A glutamate on one of the target's helices stands out at this site: its acidic side chain is met by both the first and second binding loops (CDR1 and CDR2) of the starting nanobody. The target is a DUF2442 domain-containing protein from Treponema. Nothing here is measured; structures and binding effects alike are computed.

Target sequence: MIYPTEVQYLHDYELLITFSNGEKRVYDGQDDITQGIFTQLKNKAFFARARIERGTVVWNDELDIAPEALYAESVLCTE

Starting nanobody: QVKLEESGGGLVQAGGSLRLSCAASERTDNIKAMAWFRQAPGAEREFVAVIKWKRDITYYADSVKGRFTISRDNAKVTVYLQMNNLKREDTAVYFCAVMVLRPSGGPLRRRAYWGQGTQVTVSS

Computed backbone of the complex, before any changes:
Amino acid sequence: MIYPTEVQYLHDYELLITFSNGEKRVYDGQDDITQGIFTQLKNKAFFARARIERGTVVWNDELDIAPEALYAESVLCTE
Amino acid sequence: QVKLEESGGGLVQAGGSLRLSCAASERTDNIKAMAWFRQAPGAEREFVAVIKWKRDITYYADSVKGRFTISRDNAKVTVYLQMNNLKREDTAVYFCAVMVLRPSGGPLRRRAYWGQGTQVTVSS
Repeated sequence: MIYPTEVQYLHDYELLITFSNGEKRVYDGQDDITQGIFTQLKNKAFFARARIERGTVVWNDELDIAPEALYAESVLCTE
Repeated sequence: QVKLEESGGGLVQAGGSLRLSCAASERTDNIKAMAWFRQAPGAEREFVAVIKWKRDITYYADSVKGRFTISRDNAKVTVYLQMNNLKREDTAVYFCAVMVLRPSGGPLRRRAYWGQGTQVTVSS
């Protein structure tokens, strides 16, 4: 199973994620911040605190994104 | 608790077409995205295509770009994969996945649910 191993905040609501297969991908979380419990991430300072925990991208004990969604919804970084 | 019902697989000659369908038993306002993955014998499961539910944004693996089209029917909570110009390397079990928005405060962190898969076999 492919899963994230590193995450770096870029700008706005974008994350650069390194996956277990060596790929680096950009995840755009802009749609997430308008939905449900993810509206808490509208604060960019809080969004930027994304980290790898429990094998995925996490902001706190209640806010994370499934590894499969991170991979499927991200775009391969060409540079 | 999310159930996925896949259909549309089968045997087809190279150059042919198939259309896969997958219906989800989830409320549309809880769906983040639906996707197709595939697994050939002896290989790991690989990404094929995804559609974001809110804004119909789609992404494809390079190996299928231009040949496969993902689409959805929001009223039926159903995603489709139209596969054209099929090649032998497309032979695999195709899995539908639904990625859901996580409800607040759950100890189980699975936010993706998988169908049982449907076999697609491309013959020469």

That glutamate is E73. Binder K32 forms salt bridges with it and with target D32, while binder A33 and K52 rest against it. The starting nanobody is the first reference, and a mutant replaces the reference only by outperforming it.

When R110L is introduced into the reference, predicted binding to the target declines sharply. Binder R110, in the third loop (CDR3), has no stable contact with the target, yet the leucine mutant cannot be placed with confidence. The contacts do not explain this loss, and arginine stays.

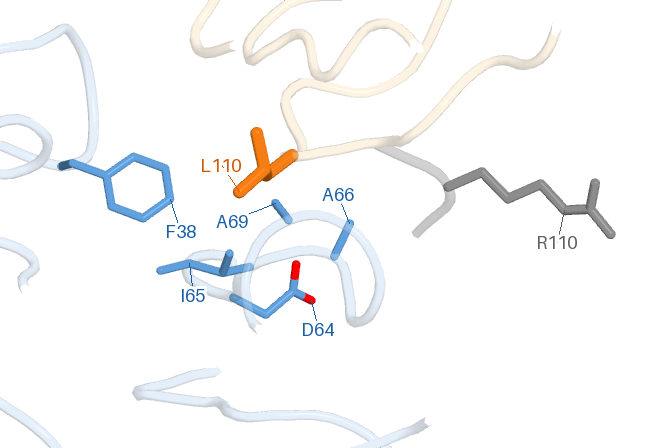
R110L, with the old side chain in gray, the new one in orange, and target F38, D64, I65, A66 and A69 in blue. In every panel, a dashed line is a polar contact in that particular model; the text follows the consensus of the predictions, so the two can differ.

The modelled interaction between the target and the K52H+K54N+L101K mutant suffers badly. In CDR2, K52 lies against target E73 and K54 hydrogen-bonds to target T34; in CDR3, L101 touches target Q35. The mutant has no reliable pose. Removing lysines beside an acidic surface could hurt, as could charging a packing residue, but these effects cannot be separated.

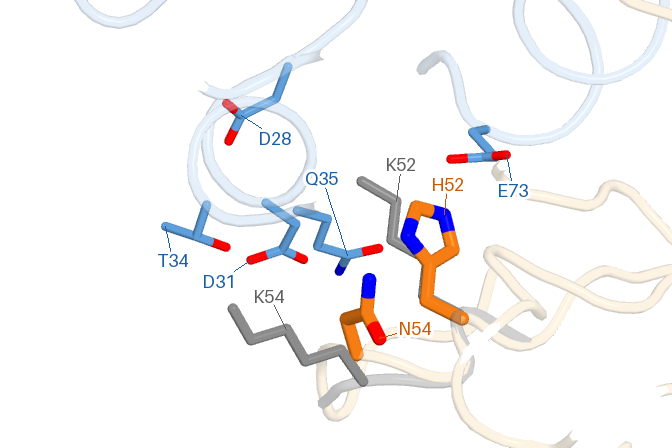
K52H and K54N, with target D28, D31, T34, Q35 and E73.

For the K32R+L101R+R102Y mutant, the computed strength of binding shrinks greatly, and its placement is uncertain. Binder K32 has its salt bridges and a hydrogen bond to target Y27 at stake, L101 its contact with target Q35, and R102 no lasting contact. Both mutants that put a positive charge at 101 fare poorly, although neither isolates that change.

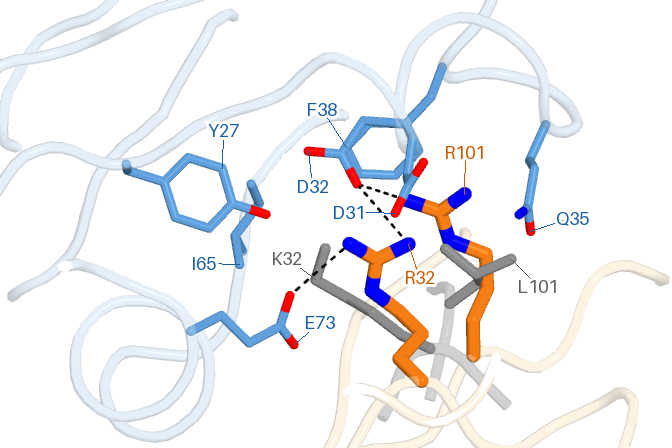
K32R and L101R, with target Y27, D32, Q35, F38 and E73.

When R111S is introduced, predicted binding holds about steady. Arginine and serine alike only graze target A66 from this CDR3 position, so the long, charged side chain appears to add little. The reference keeps R111.

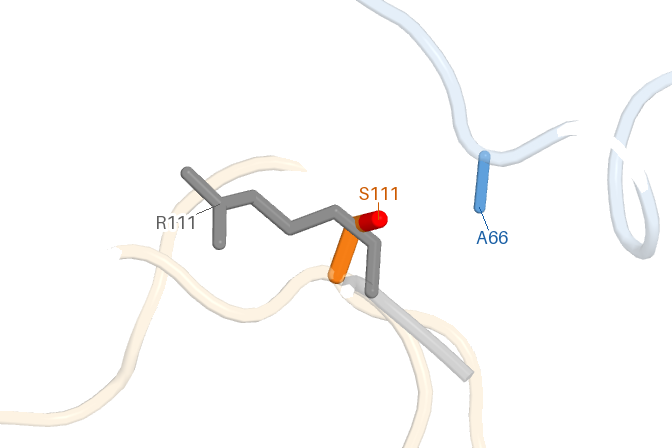
R111S beside target A66.

The modelled interaction with the R111E mutant suffers. The arginine's glancing contact with target A66 gives way to an uncertain pose. Since serine is tolerated, the likelier problem is the added negative charge, which an acidic target may repel.

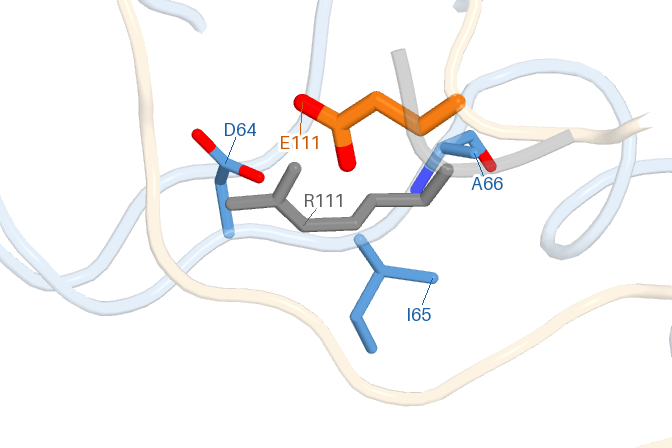
R111E, with target D64, I65 and A66.

For the P103E+P107S+L108G mutant, the predicted strength of binding grows. Of these CDR3 residues, only P103 previously reaches the target, brushing I37. Now E103 lies against target G36 and I37 and hydrogen-bonds to the I37 backbone, while S107 skims target I37 and E62. G108 makes backbone-to-backbone hydrogen bonds with target E62 and D64, and binder R110 does likewise with D64 and A66. Binder K32 gives up its bonds to target Y27 and D32 for one to Q35.

Replacing the prolines and adding a flexible glycine plausibly lets the loop pair with the edge of a target strand, though no single mutation can take the credit. This mutant becomes the reference.

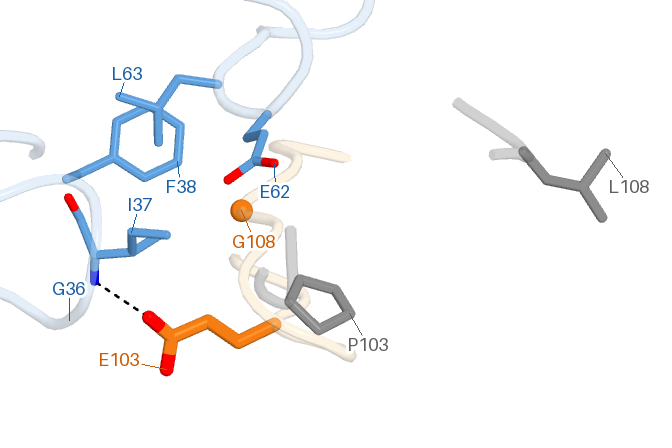
P103E and L108G, with target G36, I37, F38, E62 and L63.

When T28I is introduced into this reference, computed binding declines. Neither side chain holds a contact with the target from this CDR1 position. Next door, however, the backbone of binder D29 loses its hydrogen bond to target Q35, and binder K32 settles against Q35, suggesting an indirect effect on the loop's shape. T28 stays.

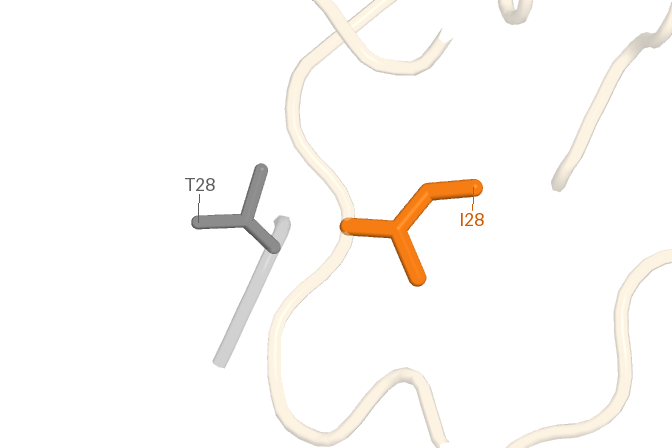
T28I, with no target residue near enough to be drawn.

The predicted interaction with the K54I mutant is essentially unaffected. The lysine's hydrogen bond to target T34 is exchanged for isoleucine packing against target D31 and Q35. One kind of contact seems to compensate for the other, and K54 is retained.

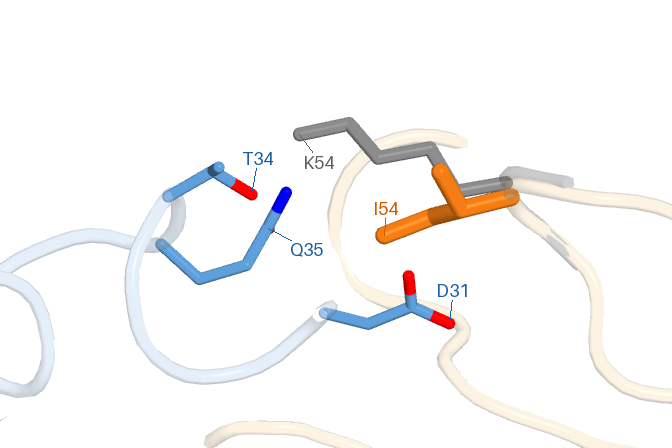
K54I, with target D31, T34 and Q35.

For the A33S+G108I+R110L mutant, the expected strength of binding shrinks drastically. In the reference, binder A33 touches target E73, and G108 and R110 pair with the target backbone. The R110 side chain also bonds to target Y27, D32 and E73 and leans on F38 and I65. The mutant yields no trustworthy pose. A branched isoleucine may not adopt the backbone shape that glycine allows, but this mutant alone cannot assign blame.

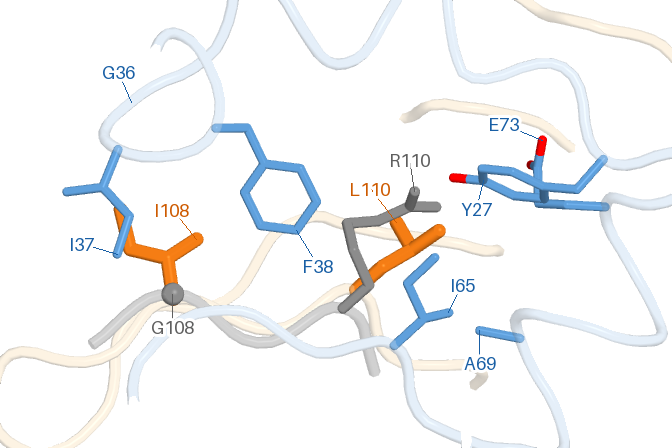
R110L and G108I, with target Y27, I37, F38, I65 and E73.

When R110L alone is introduced into the present reference, predicted binding improves. Leucine gives up the arginine's salt bridges to target D32 and E73, keeps the backbone pairing, and nestles against target Y27, I65 and A69. Binder K32 regains its hydrogen bond to target Y27 and adds one to the D28 backbone.

The same mutation is very costly in the starting nanobody, where position 110 is not engaged. Presumably leucine pays off only once the remodelled CDR3 holds it against this hydrophobic patch. L110 joins the reference.

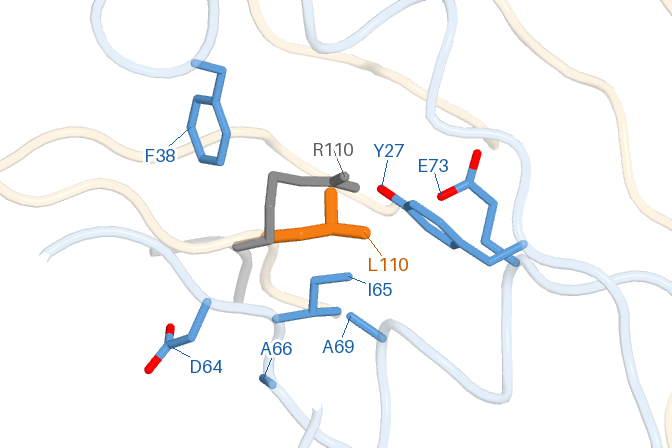
R110L, with target Y27, F38, D64, I65, A66, A69 and E73.

The modelled interaction with the R102D mutant suffers heavily. Binder R102 merely brushes target F38, and aspartate makes no lasting contact, so direct contacts explain little. Binder K32 does lose its hold on target Y27 and D28, and reversing a charge near an acidic surface may be unfavorable even without touching it. R102 stays.

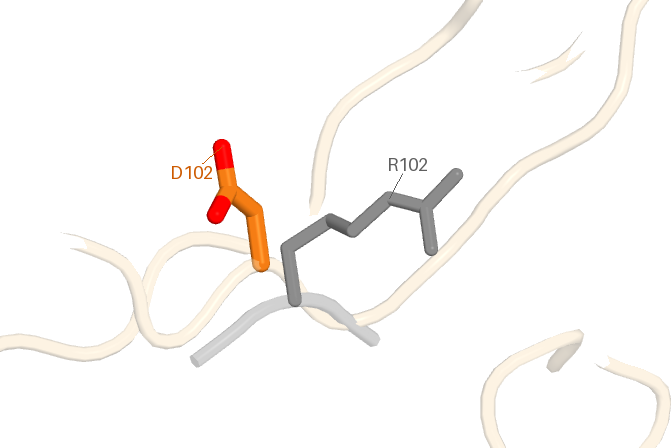
R102D, with no target residue within drawing distance.

For the R55Y mutant, the computed strength of binding shrinks steeply. From CDR2, R55 forms salt bridges with target D28 and D31 and lies along Q30. Tyrosine cannot supply that charge pairing, which may be why the mutant finds no convincing pose.

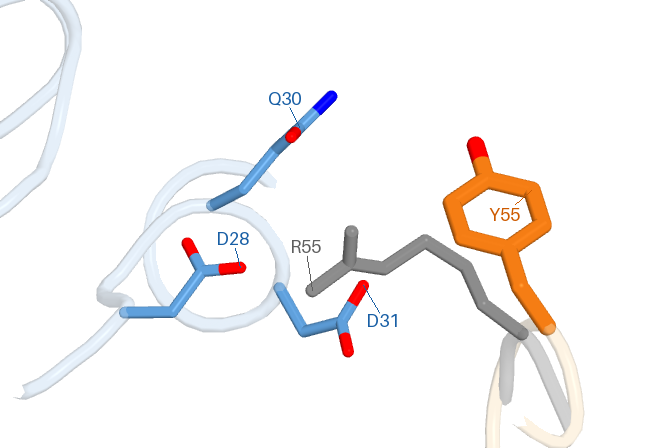
R55Y, with target D28, Q30 and D31.

When L110I is introduced, predicted binding stays about level. Isoleucine preserves the backbone pairing and the contact with target I65, touching D32 and F38 in place of Y27 and A69. The patch appears to accept either aliphatic shape, and the reference keeps leucine.

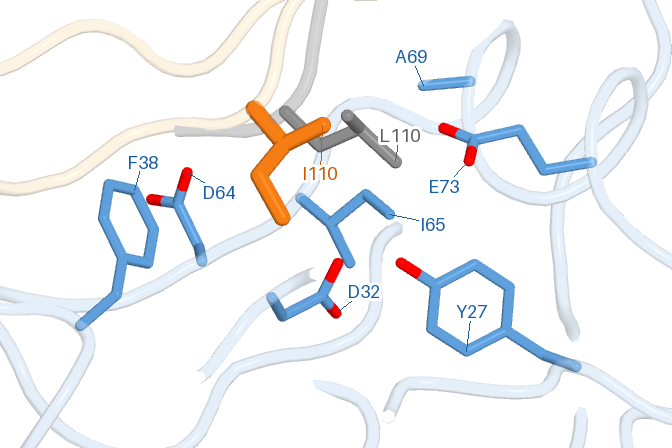
L110I, with target Y27, D32, F38, I65 and A69.

The modelled interaction with the A33S mutant benefits greatly. Where alanine in CDR1 simply rests against target E73, serine hydrogen-bonds to it. Binder L110 also gains contact with E73, although K32 loses its hydrogen bond to target Y27. A small hydroxyl seems well suited to giving the carboxylate a partner without crowding it.

S33 enters the reference. With A33S and R110L each helpful when added in turn, G108I becomes the main suspect in the earlier A33S+G108I+R110L result.

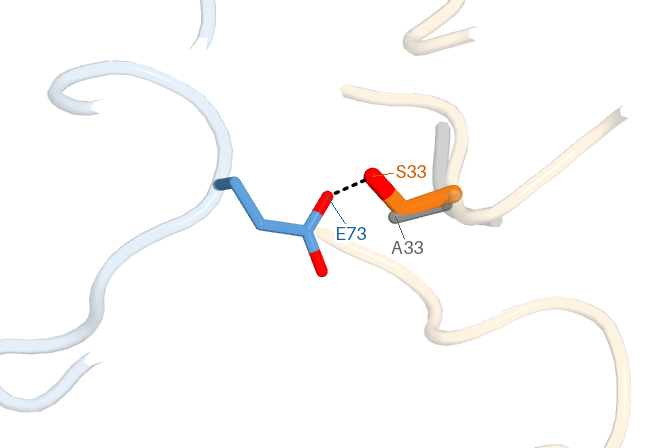
A33S beside target E73.

For the S107T mutant, the predicted strength of binding persists. Both side chains sit against target E62, so the extra methyl group seems to offer little, and binder K54 loses a hydrogen bond to target Q35 at no evident cost. S107 stays.

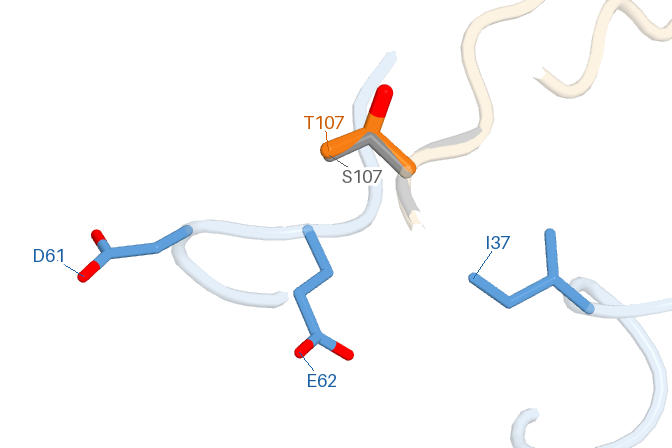
S107T, with target I37, D61 and E62.

When K32A is introduced, computed binding declines. The lysine lies against target Y27, hydrogen-bonds to the D28 backbone and forms salt bridges with D32 and E73; alanine scarcely reaches D32 or E73. Binder K52 takes over the bond to D28, but apparently cannot make up for the missing charge and reach. K32 is kept.

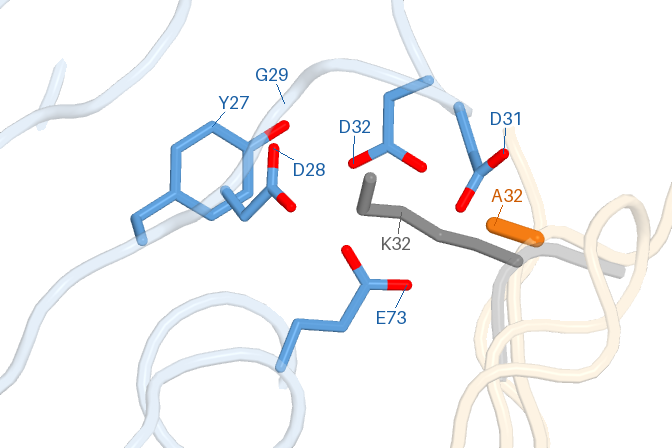
K32A, with target Y27, D28, D32 and E73.

The predicted interaction with the M99R mutant suffers severely. M99, in CDR3, sits against target A69 and A72. Arginine keeps those contacts and adds salt bridges to target D32 and E73, which looks attractive on paper. However, binder K32 loses target Y27 and D28, and binder N30 loses target Q35. The arginine may compete for acids that K32 already serves, while burying a charge where a nonpolar side chain fits better. M99 stays.

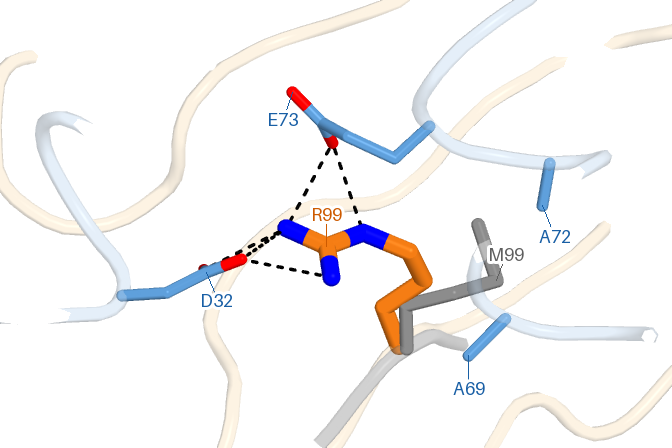
M99R, with target D32, A69, A72 and E73.

For the Y59A mutant, the modelled strength of binding shrinks. Both residues touch target V75 from CDR2, so no partner is lost outright. The aromatic ring probably covers more of the valine than a methyl group can, and it is retained.

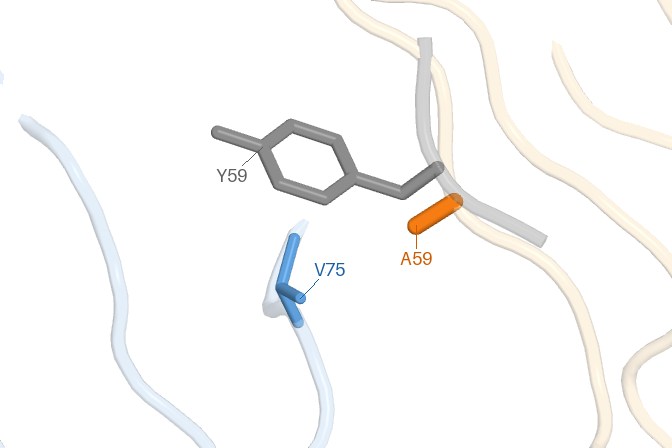
Y59A beside target V75.

When E103L is introduced, predicted binding declines. Leucine rests on target F38, abandoning the glutamate's contacts with G36 and I37 and its hydrogen bond to the I37 backbone. Binder D29, N30 and K54 also lose their hydrogen bonds to target Q35. The glutamate may therefore be a polar anchor that helps align this side of the interface.

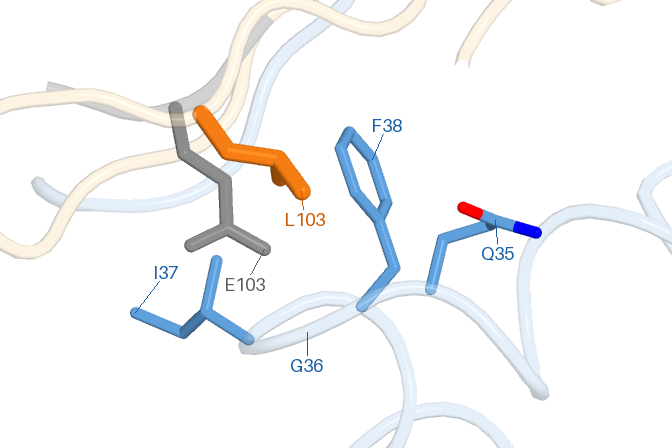
E103L, with target Q35, G36, I37 and F38.

The best design overall is A33S+P103E+P107S+L108G+R110L. It is predicted to bind far better than the starting nanobody, and its interface is modelled with confidence.

Final nanobody: QVKLEESGGGLVQAGGSLRLSCAASERTDNIKSMAWFRQAPGAEREFVAVIKWKRDITYYADSVKGRFTISRDNAKVTVYLQMNNLKREDTAVYFCAVMVLRESGGSGRLRAYWGQGTQVTVSS

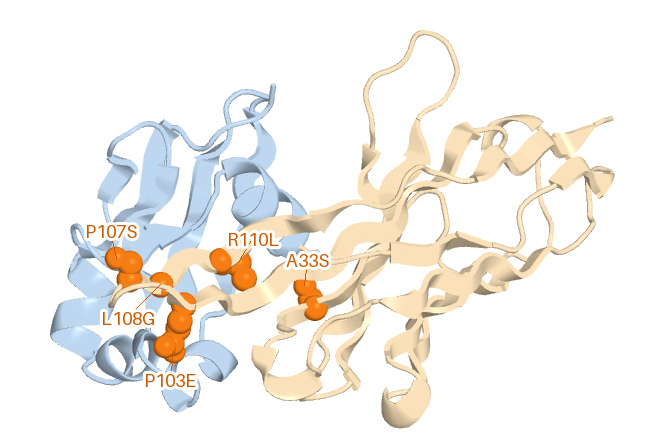
The whole final complex, with the target in pale blue, the binder in pale orange and the side chains that differ from the start as orange spheres.

The predictions favor a binder that meets this target's acids with well-placed partners: a small hydrogen-bond donor at 33 for target E73, lysine at 32 for target D32 and E73, and arginine at 55 for target D28 and D31. They also favor a CDR3 that pairs its backbone with target E62, D64 and A66, with glycine at 108 and, once that pairing exists, leucine or isoleucine at 110 against target I65. Around this core, binder E103 supplies a hydrogen bond to the target I37 backbone, nonpolar M99 covers target A69 and A72, and aromatic Y59 covers target V75.

Binder positions 54, 107 and 111 allow some variation. The changes to avoid are negative charge at 102 or 111, arginine at 99, isoleucine at 28, loss of the positive charge at 32 or 55, and probably bulk at 108. Even on so acidic a site, the predictions reward positive charge only at particular positions, alongside backbone pairing and nonpolar packing.